# A helical minibinder against carbon monoxide dehydrogenase

## The starting design

The target is carbon monoxide dehydrogenase from Candidatus Marsarchaeota group 2, possibly a single domain of it. The binder has 81 residues.

Target sequence: MGPEKTISGMIEVEAPPELVLNTIRNIANIERLAPGIQKVVWVDPLKSAARVLVNMKIGSISFEREVDITIKPLGEGAQIDSATYGLEFQALIRVTGFAGGSRIEYTVSGKPTSFAGRIVLDALGERVIQEFSRDFQVKLTSALSGV

Starting binder: HLSPKEQKYLAPQEFLLKFLDKQVEKYVDEYLREHSGGGDEDSEESKEERQKVRDEFYEEAQEVIQELLEDIRKQLEKEEQ

The binder meets the target with two helices. Helix 1 runs from the target's I58 and I61 along a target helix bearing F115, R118, I119 and A123. Helix 2 crosses from the target's F115 and A116 to its loop residue Y85 and a strand bearing F63, E64 and R65.

All structures and binding outcomes here come from computation, and none has been tested experimentally. Each variant is built on the incumbent, the best design so far, and compared with it.

## Helix 1 along the target helix

In the modelled complex, the F15Y/L20M variant is predicted to bind more favorably than the starting design. Y15 keeps the aromatic contact that F15 makes with the target's I58 and adds a hydroxyl capable of hydrogen bonding. M20 only grazes the target's I119, against which L20 rests. Neither edit is tested alone, so the gain belongs to the pair, and both are carried forward.

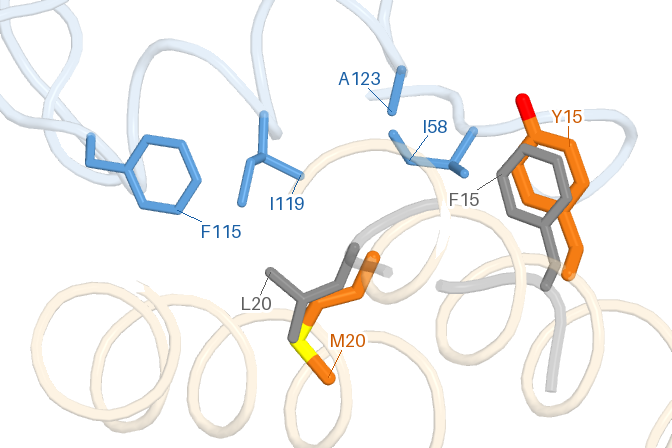
F15Y/L20M near the target's I58, F115, I119 and A123, with old side chains in gray, new ones in orange and target residues in blue. Here and below, any dashes link polar atoms that lie close in one sampled model; a bond that most other predictions lack is treated as absent in the text.

F19V is predicted to be a stronger binder than the incumbent. F19 lies against the target's D122 and A123, and the smaller valine keeps both while also reaching I119. A compact side chain may let the binder and target helices sit closer together. V19 is retained.

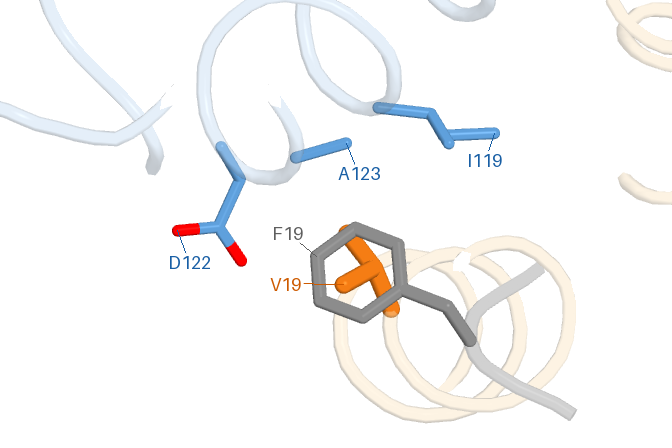
F19V with the target's I119, D122 and A123.

## Polar and nonpolar contacts across both helices

Introducing D71V/Q75R greatly weakens predicted binding. In the incumbent, both helix 2 residues touch the target's F63, and D71 also forms a salt bridge with its R65 and a hydrogen bond to its Y85. Valine can make neither polar bond, and arginine brings a positive charge near the target's R65. The variant has no reliable modelled pose, and the two effects cannot be separated. The pair is discarded.

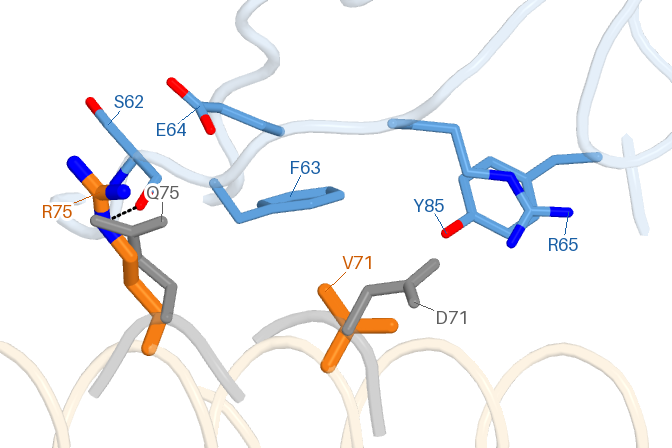
D71V/Q75R beside the target's S62, F63, E64, R65 and Y85.

With Q23D/I65M, the binder is expected to hold the target far more loosely. Q23 on helix 1 contacts the target's F115 and I119 and donates a hydrogen bond to its D122, while I65 on helix 2 also meets I119. Aspartate would put like charges together, and methionine replaces a branched side chain with a flexible one. Either could contribute, but the complex is too uncertain to show which. Neither is kept.

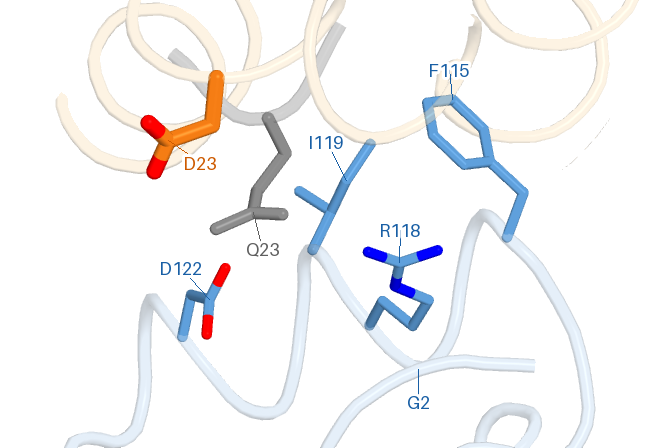
Q23D among the target's G2, F115, R118, I119 and D122.

The V24I/D71Y variant is computed to bind far less favorably than the incumbent. V24 on helix 1 sits against the target's F115, where isoleucine needs slightly more room. Tyrosine at 71 replaces the partner of the target's R65 and Y85 with a bulky ring. Crowding at either site is plausible, though no dependable pose emerges to confirm it. The incumbent stands.

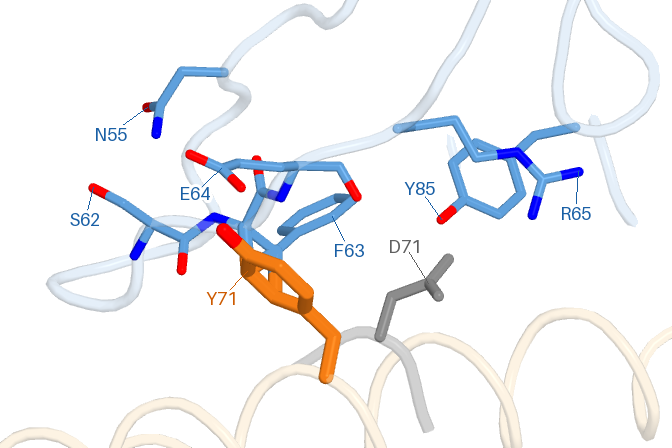
D71Y near the target's N55, S62, F63, E64, R65 and Y85.

I65Q is a much weaker predicted binder than the incumbent, and its placement on the target is unresolved. The edit puts a polar amide where isoleucine meets the target's I119. Burying that amide without a hydrogen-bonding partner would be costly, so the position probably favors a nonpolar side chain of isoleucine's shape. I65 stays.

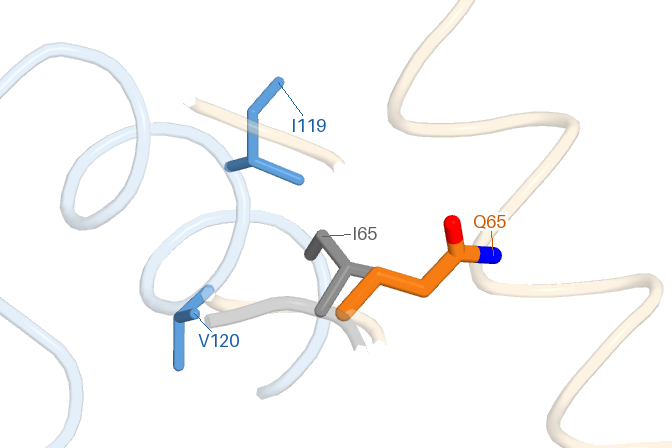
I65Q with the target's I119 and V120.

## Around the target's aromatic residues

F57I leaves predicted binding about as it is. Isoleucine at this helix 2 position touches the target's F115 just as phenylalanine does, and the binder's K8 gains a contact with the target's I61. An aromatic ring appears unnecessary at 57, but the edit offers no clear advantage and is not adopted.

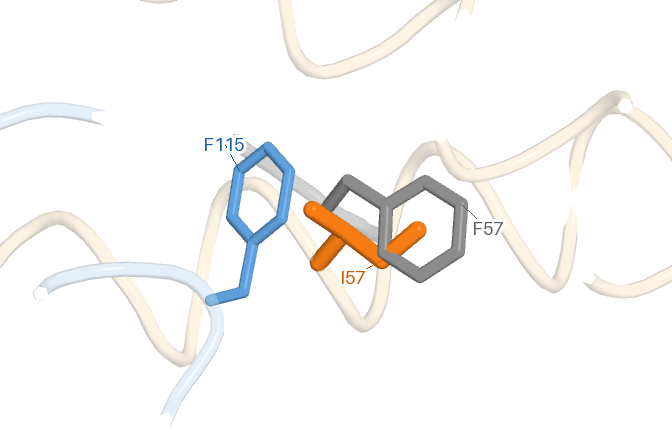
F57I next to the target's F115.

With L68F, the modelled binder holds the target far more loosely. L68 on helix 2 fits among the target's I58, F63, Y85 and V120. Phenylalanine is also hydrophobic but is larger and more rigid, and the variant cannot be placed with confidence. The likely explanation is a pocket that leucine already fills. The edit is dropped.

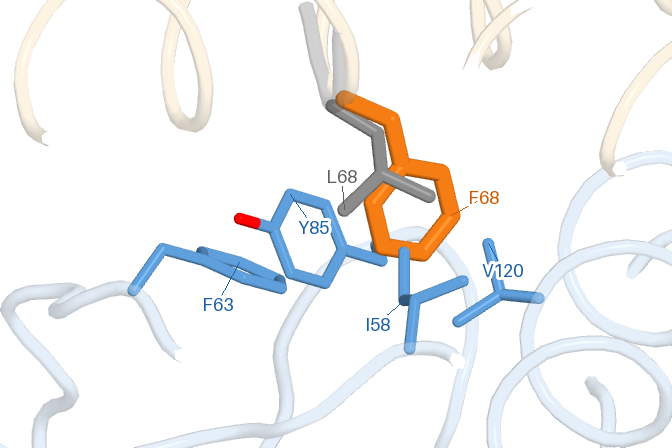
L68F amid the target's I58, F63, Y85 and V120.

In simulation, L68Y is predicted to bind far less favorably than the incumbent and likewise lacks a trustworthy pose. Tyrosine brings the same ring to the same pocket, plus a hydroxyl that would need a partner. Together the two aromatic variants suggest a limit on size or shape, and L68 is retained.

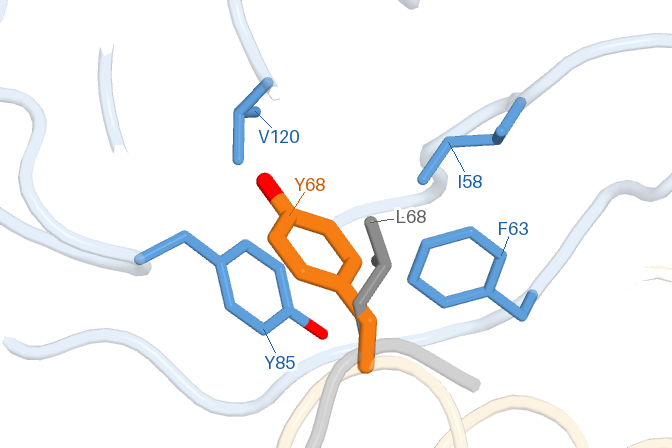
L68Y amid the target's I58, F63, Y85 and V120.

F57K is predicted to be a much stronger binder than the incumbent. Like phenylalanine and isoleucine, lysine lies against the target's F115, and no new salt bridge appears, so the contacts do not explain the gain. One possibility is a partly exposed site, where lysine's carbon chain can cover the ring while its charge stays in water or near the binder's own glutamates. K57 is carried forward.

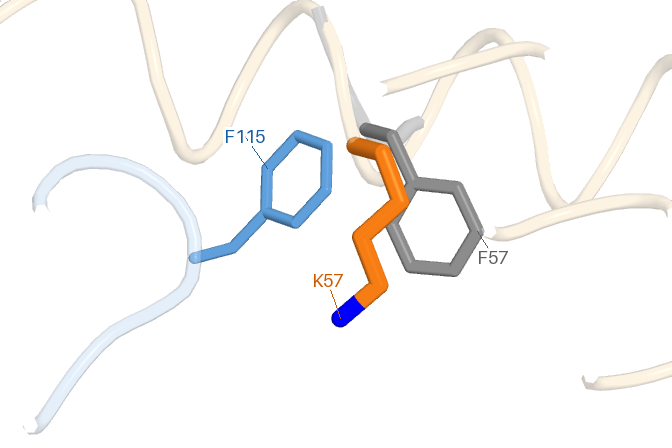
F57K next to the target's F115.

Placing Y27R in helix 1 sharply weakens predicted binding. Y27 rests on the target's F115; arginine keeps that contact, reaches I119 and forms a salt bridge with D122. The binder's E67 also lies closer against the target's R65. However, the binder's K22 loses its own bridge to D122, and its V19 loses contact with D122 and A123. The new bridge seems to come at the expense of both the aromatic pairing and the neighboring fit. Y27 stays.

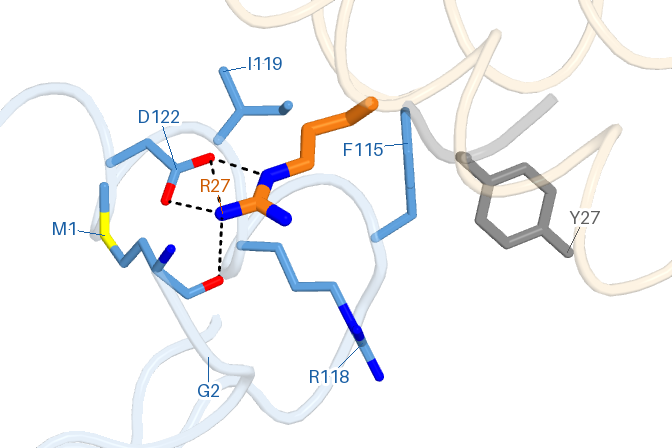
Y27R with the target's M1, G2, F115, R118, I119 and D122.

## The charged rim

With E30Q, the binder is expected to hold the target about as tightly as the incumbent does. E30 on helix 1 forms a salt bridge with the target's R118, whereas neutral glutamine makes no persistent contact. The binder's L16 and Q23 also lose touch with the target's I58 and F115, respectively. The bridge apparently adds little, as is common for ion pairs exposed to water. The edit is not taken up.

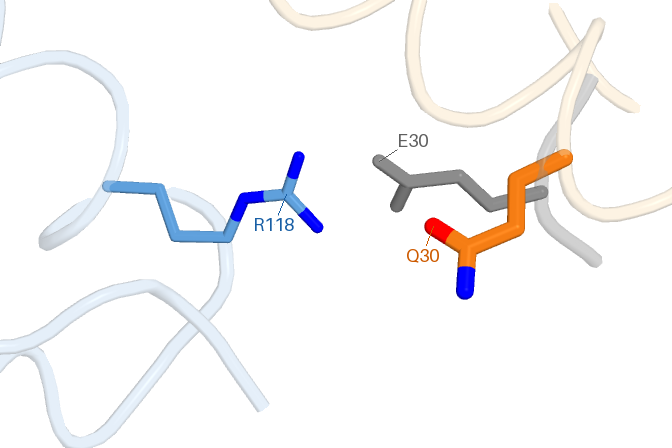
E30Q near the target's R118.

The K22L variant is computed to bind about as favorably as the incumbent. Leucine gives up this helix 1 position's salt bridge to the target's D122 and finds no stable partner, and the same L16 and Q23 contacts lapse. This bridge also looks dispensable, which suggests that its loss is not the main cost of Y27R. The incumbent is unchanged.

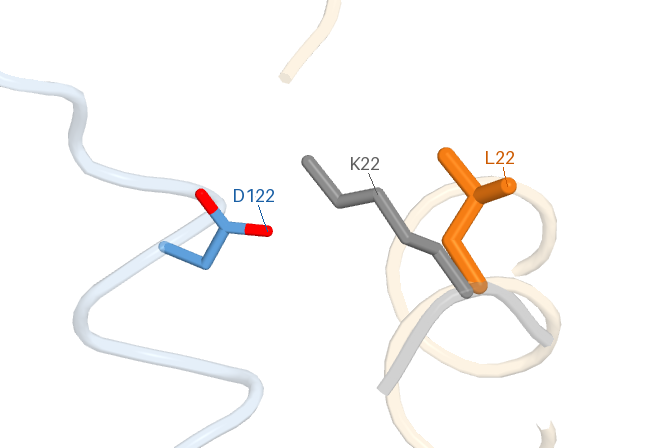
K22L near the target's D122.

D71I is predicted to be roughly as effective a binder as the incumbent. Isoleucine keeps the contact with the target's F63 but forfeits the polar bonds to its R65 and Y85. The binder's Y15 and Q75 gain contacts with the target's G59 and I61, respectively, while its L16, Q23 and E67 lose those with I58, F115 and Y85. Nonpolar contact may offset the lost bonds. Their loss alone therefore seems insufficient to explain D71V/Q75R or V24I/D71Y, although those variants predate K57. D71 remains.

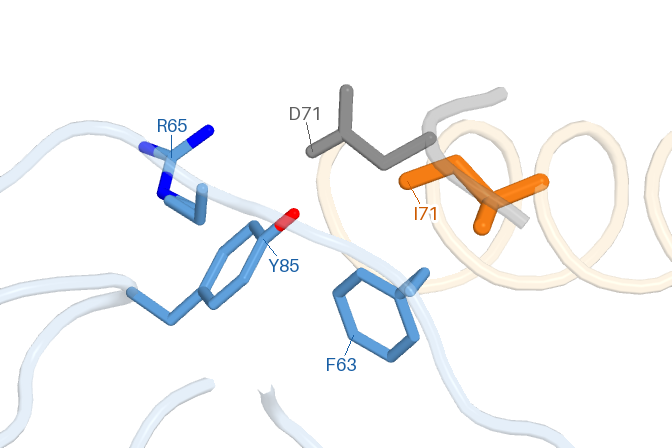
D71I with the target's F63, R65 and Y85.

Introducing K26S/E30N leaves predicted binding essentially unchanged. Lysine and serine at 26 both only brush the target's R118, and asparagine at 30 drops the salt bridge without a lasting replacement. As with E30Q, this stretch of helix 1 appears tolerant of neutral polar residues. The pair is not kept.

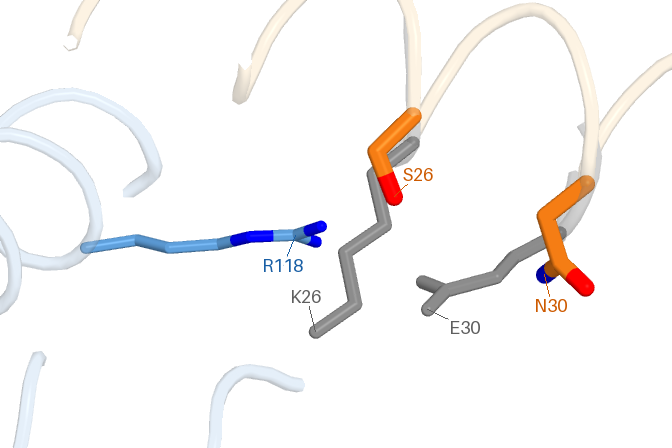
K26S/E30N near the target's R118.

## The nonpolar face of helix 1

With L16S/Y27S, the binder is expected to hold the target far more loosely, and no convincing pose is found. In the incumbent, L16 contacts the target's I58 and Y27 its F115. Small, polar serines remove hydrophobic surface at both sites and are less favorable in a helix. The result is consistent with a preference for tyrosine at 27, but does not isolate either edit. Both are discarded.

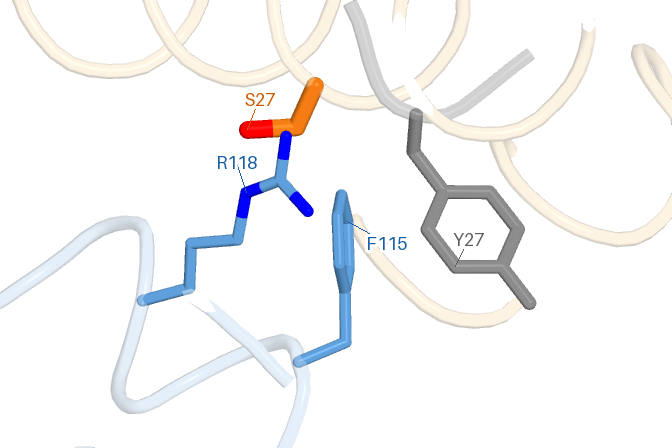
Y27S with the target's F115 and R118, the variant superimposed on the earlier design's pose.

## The resulting design

The best design carries F15Y/F19V/L20M/F57K. It is predicted to bind far better than the starting design, with a confidently modelled interface. In it, Y15 donates a hydrogen bond to the backbone of the target's A123, M20 rests against the target's I119, and Q23 hydrogen-bonds to the target's R118 and D122.

Final binder: HLSPKEQKYLAPQEYLLKVMDKQVEKYVDEYLREHSGGGDEDSEESKEERQKVRDEKYEEAQEVIQELLEDIRKQLEKEEQ

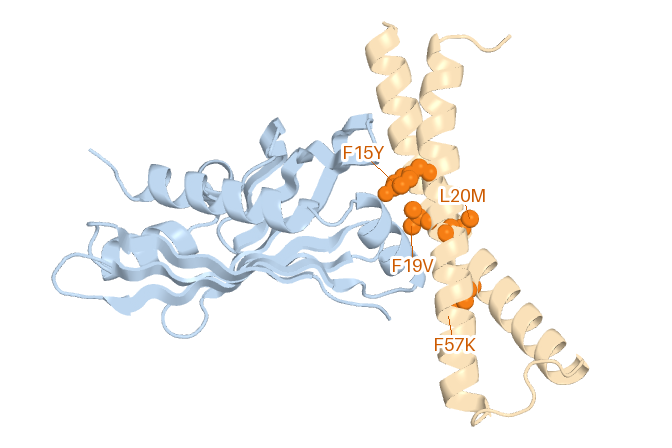
The whole final complex, with the target in pale blue, the binder in pale orange and side chains that differ from the start as orange spheres.

## What the target favors

The predictions favor a closely fitted nonpolar core. On helix 2, that means leucine at 68 in the pocket formed by the target's I58, F63, Y85 and V120, and isoleucine at 65 against its I119. On helix 1, they favor compact valine at 19 along the target helix and tyrosine at 27 against the target's F115. Lysine at 57, also beside F115, does better than either hydrophobic residue tried there. Y15 and M20 are supported only as a pair, and L16, Q23, V24 and Q75 are prudent to keep, although none is varied alone.

The salt bridges from binder positions 22, 30 and 71 each appear replaceable, with 71 accepting isoleucine as well as aspartate. The predictions argue against aromatic rings at 68, a polar amide at 65, and arginine at 27, even though that arginine gains a salt bridge. Overall, they favor preserving the fit against the target's hydrophobic surface over adding charged pairs around it.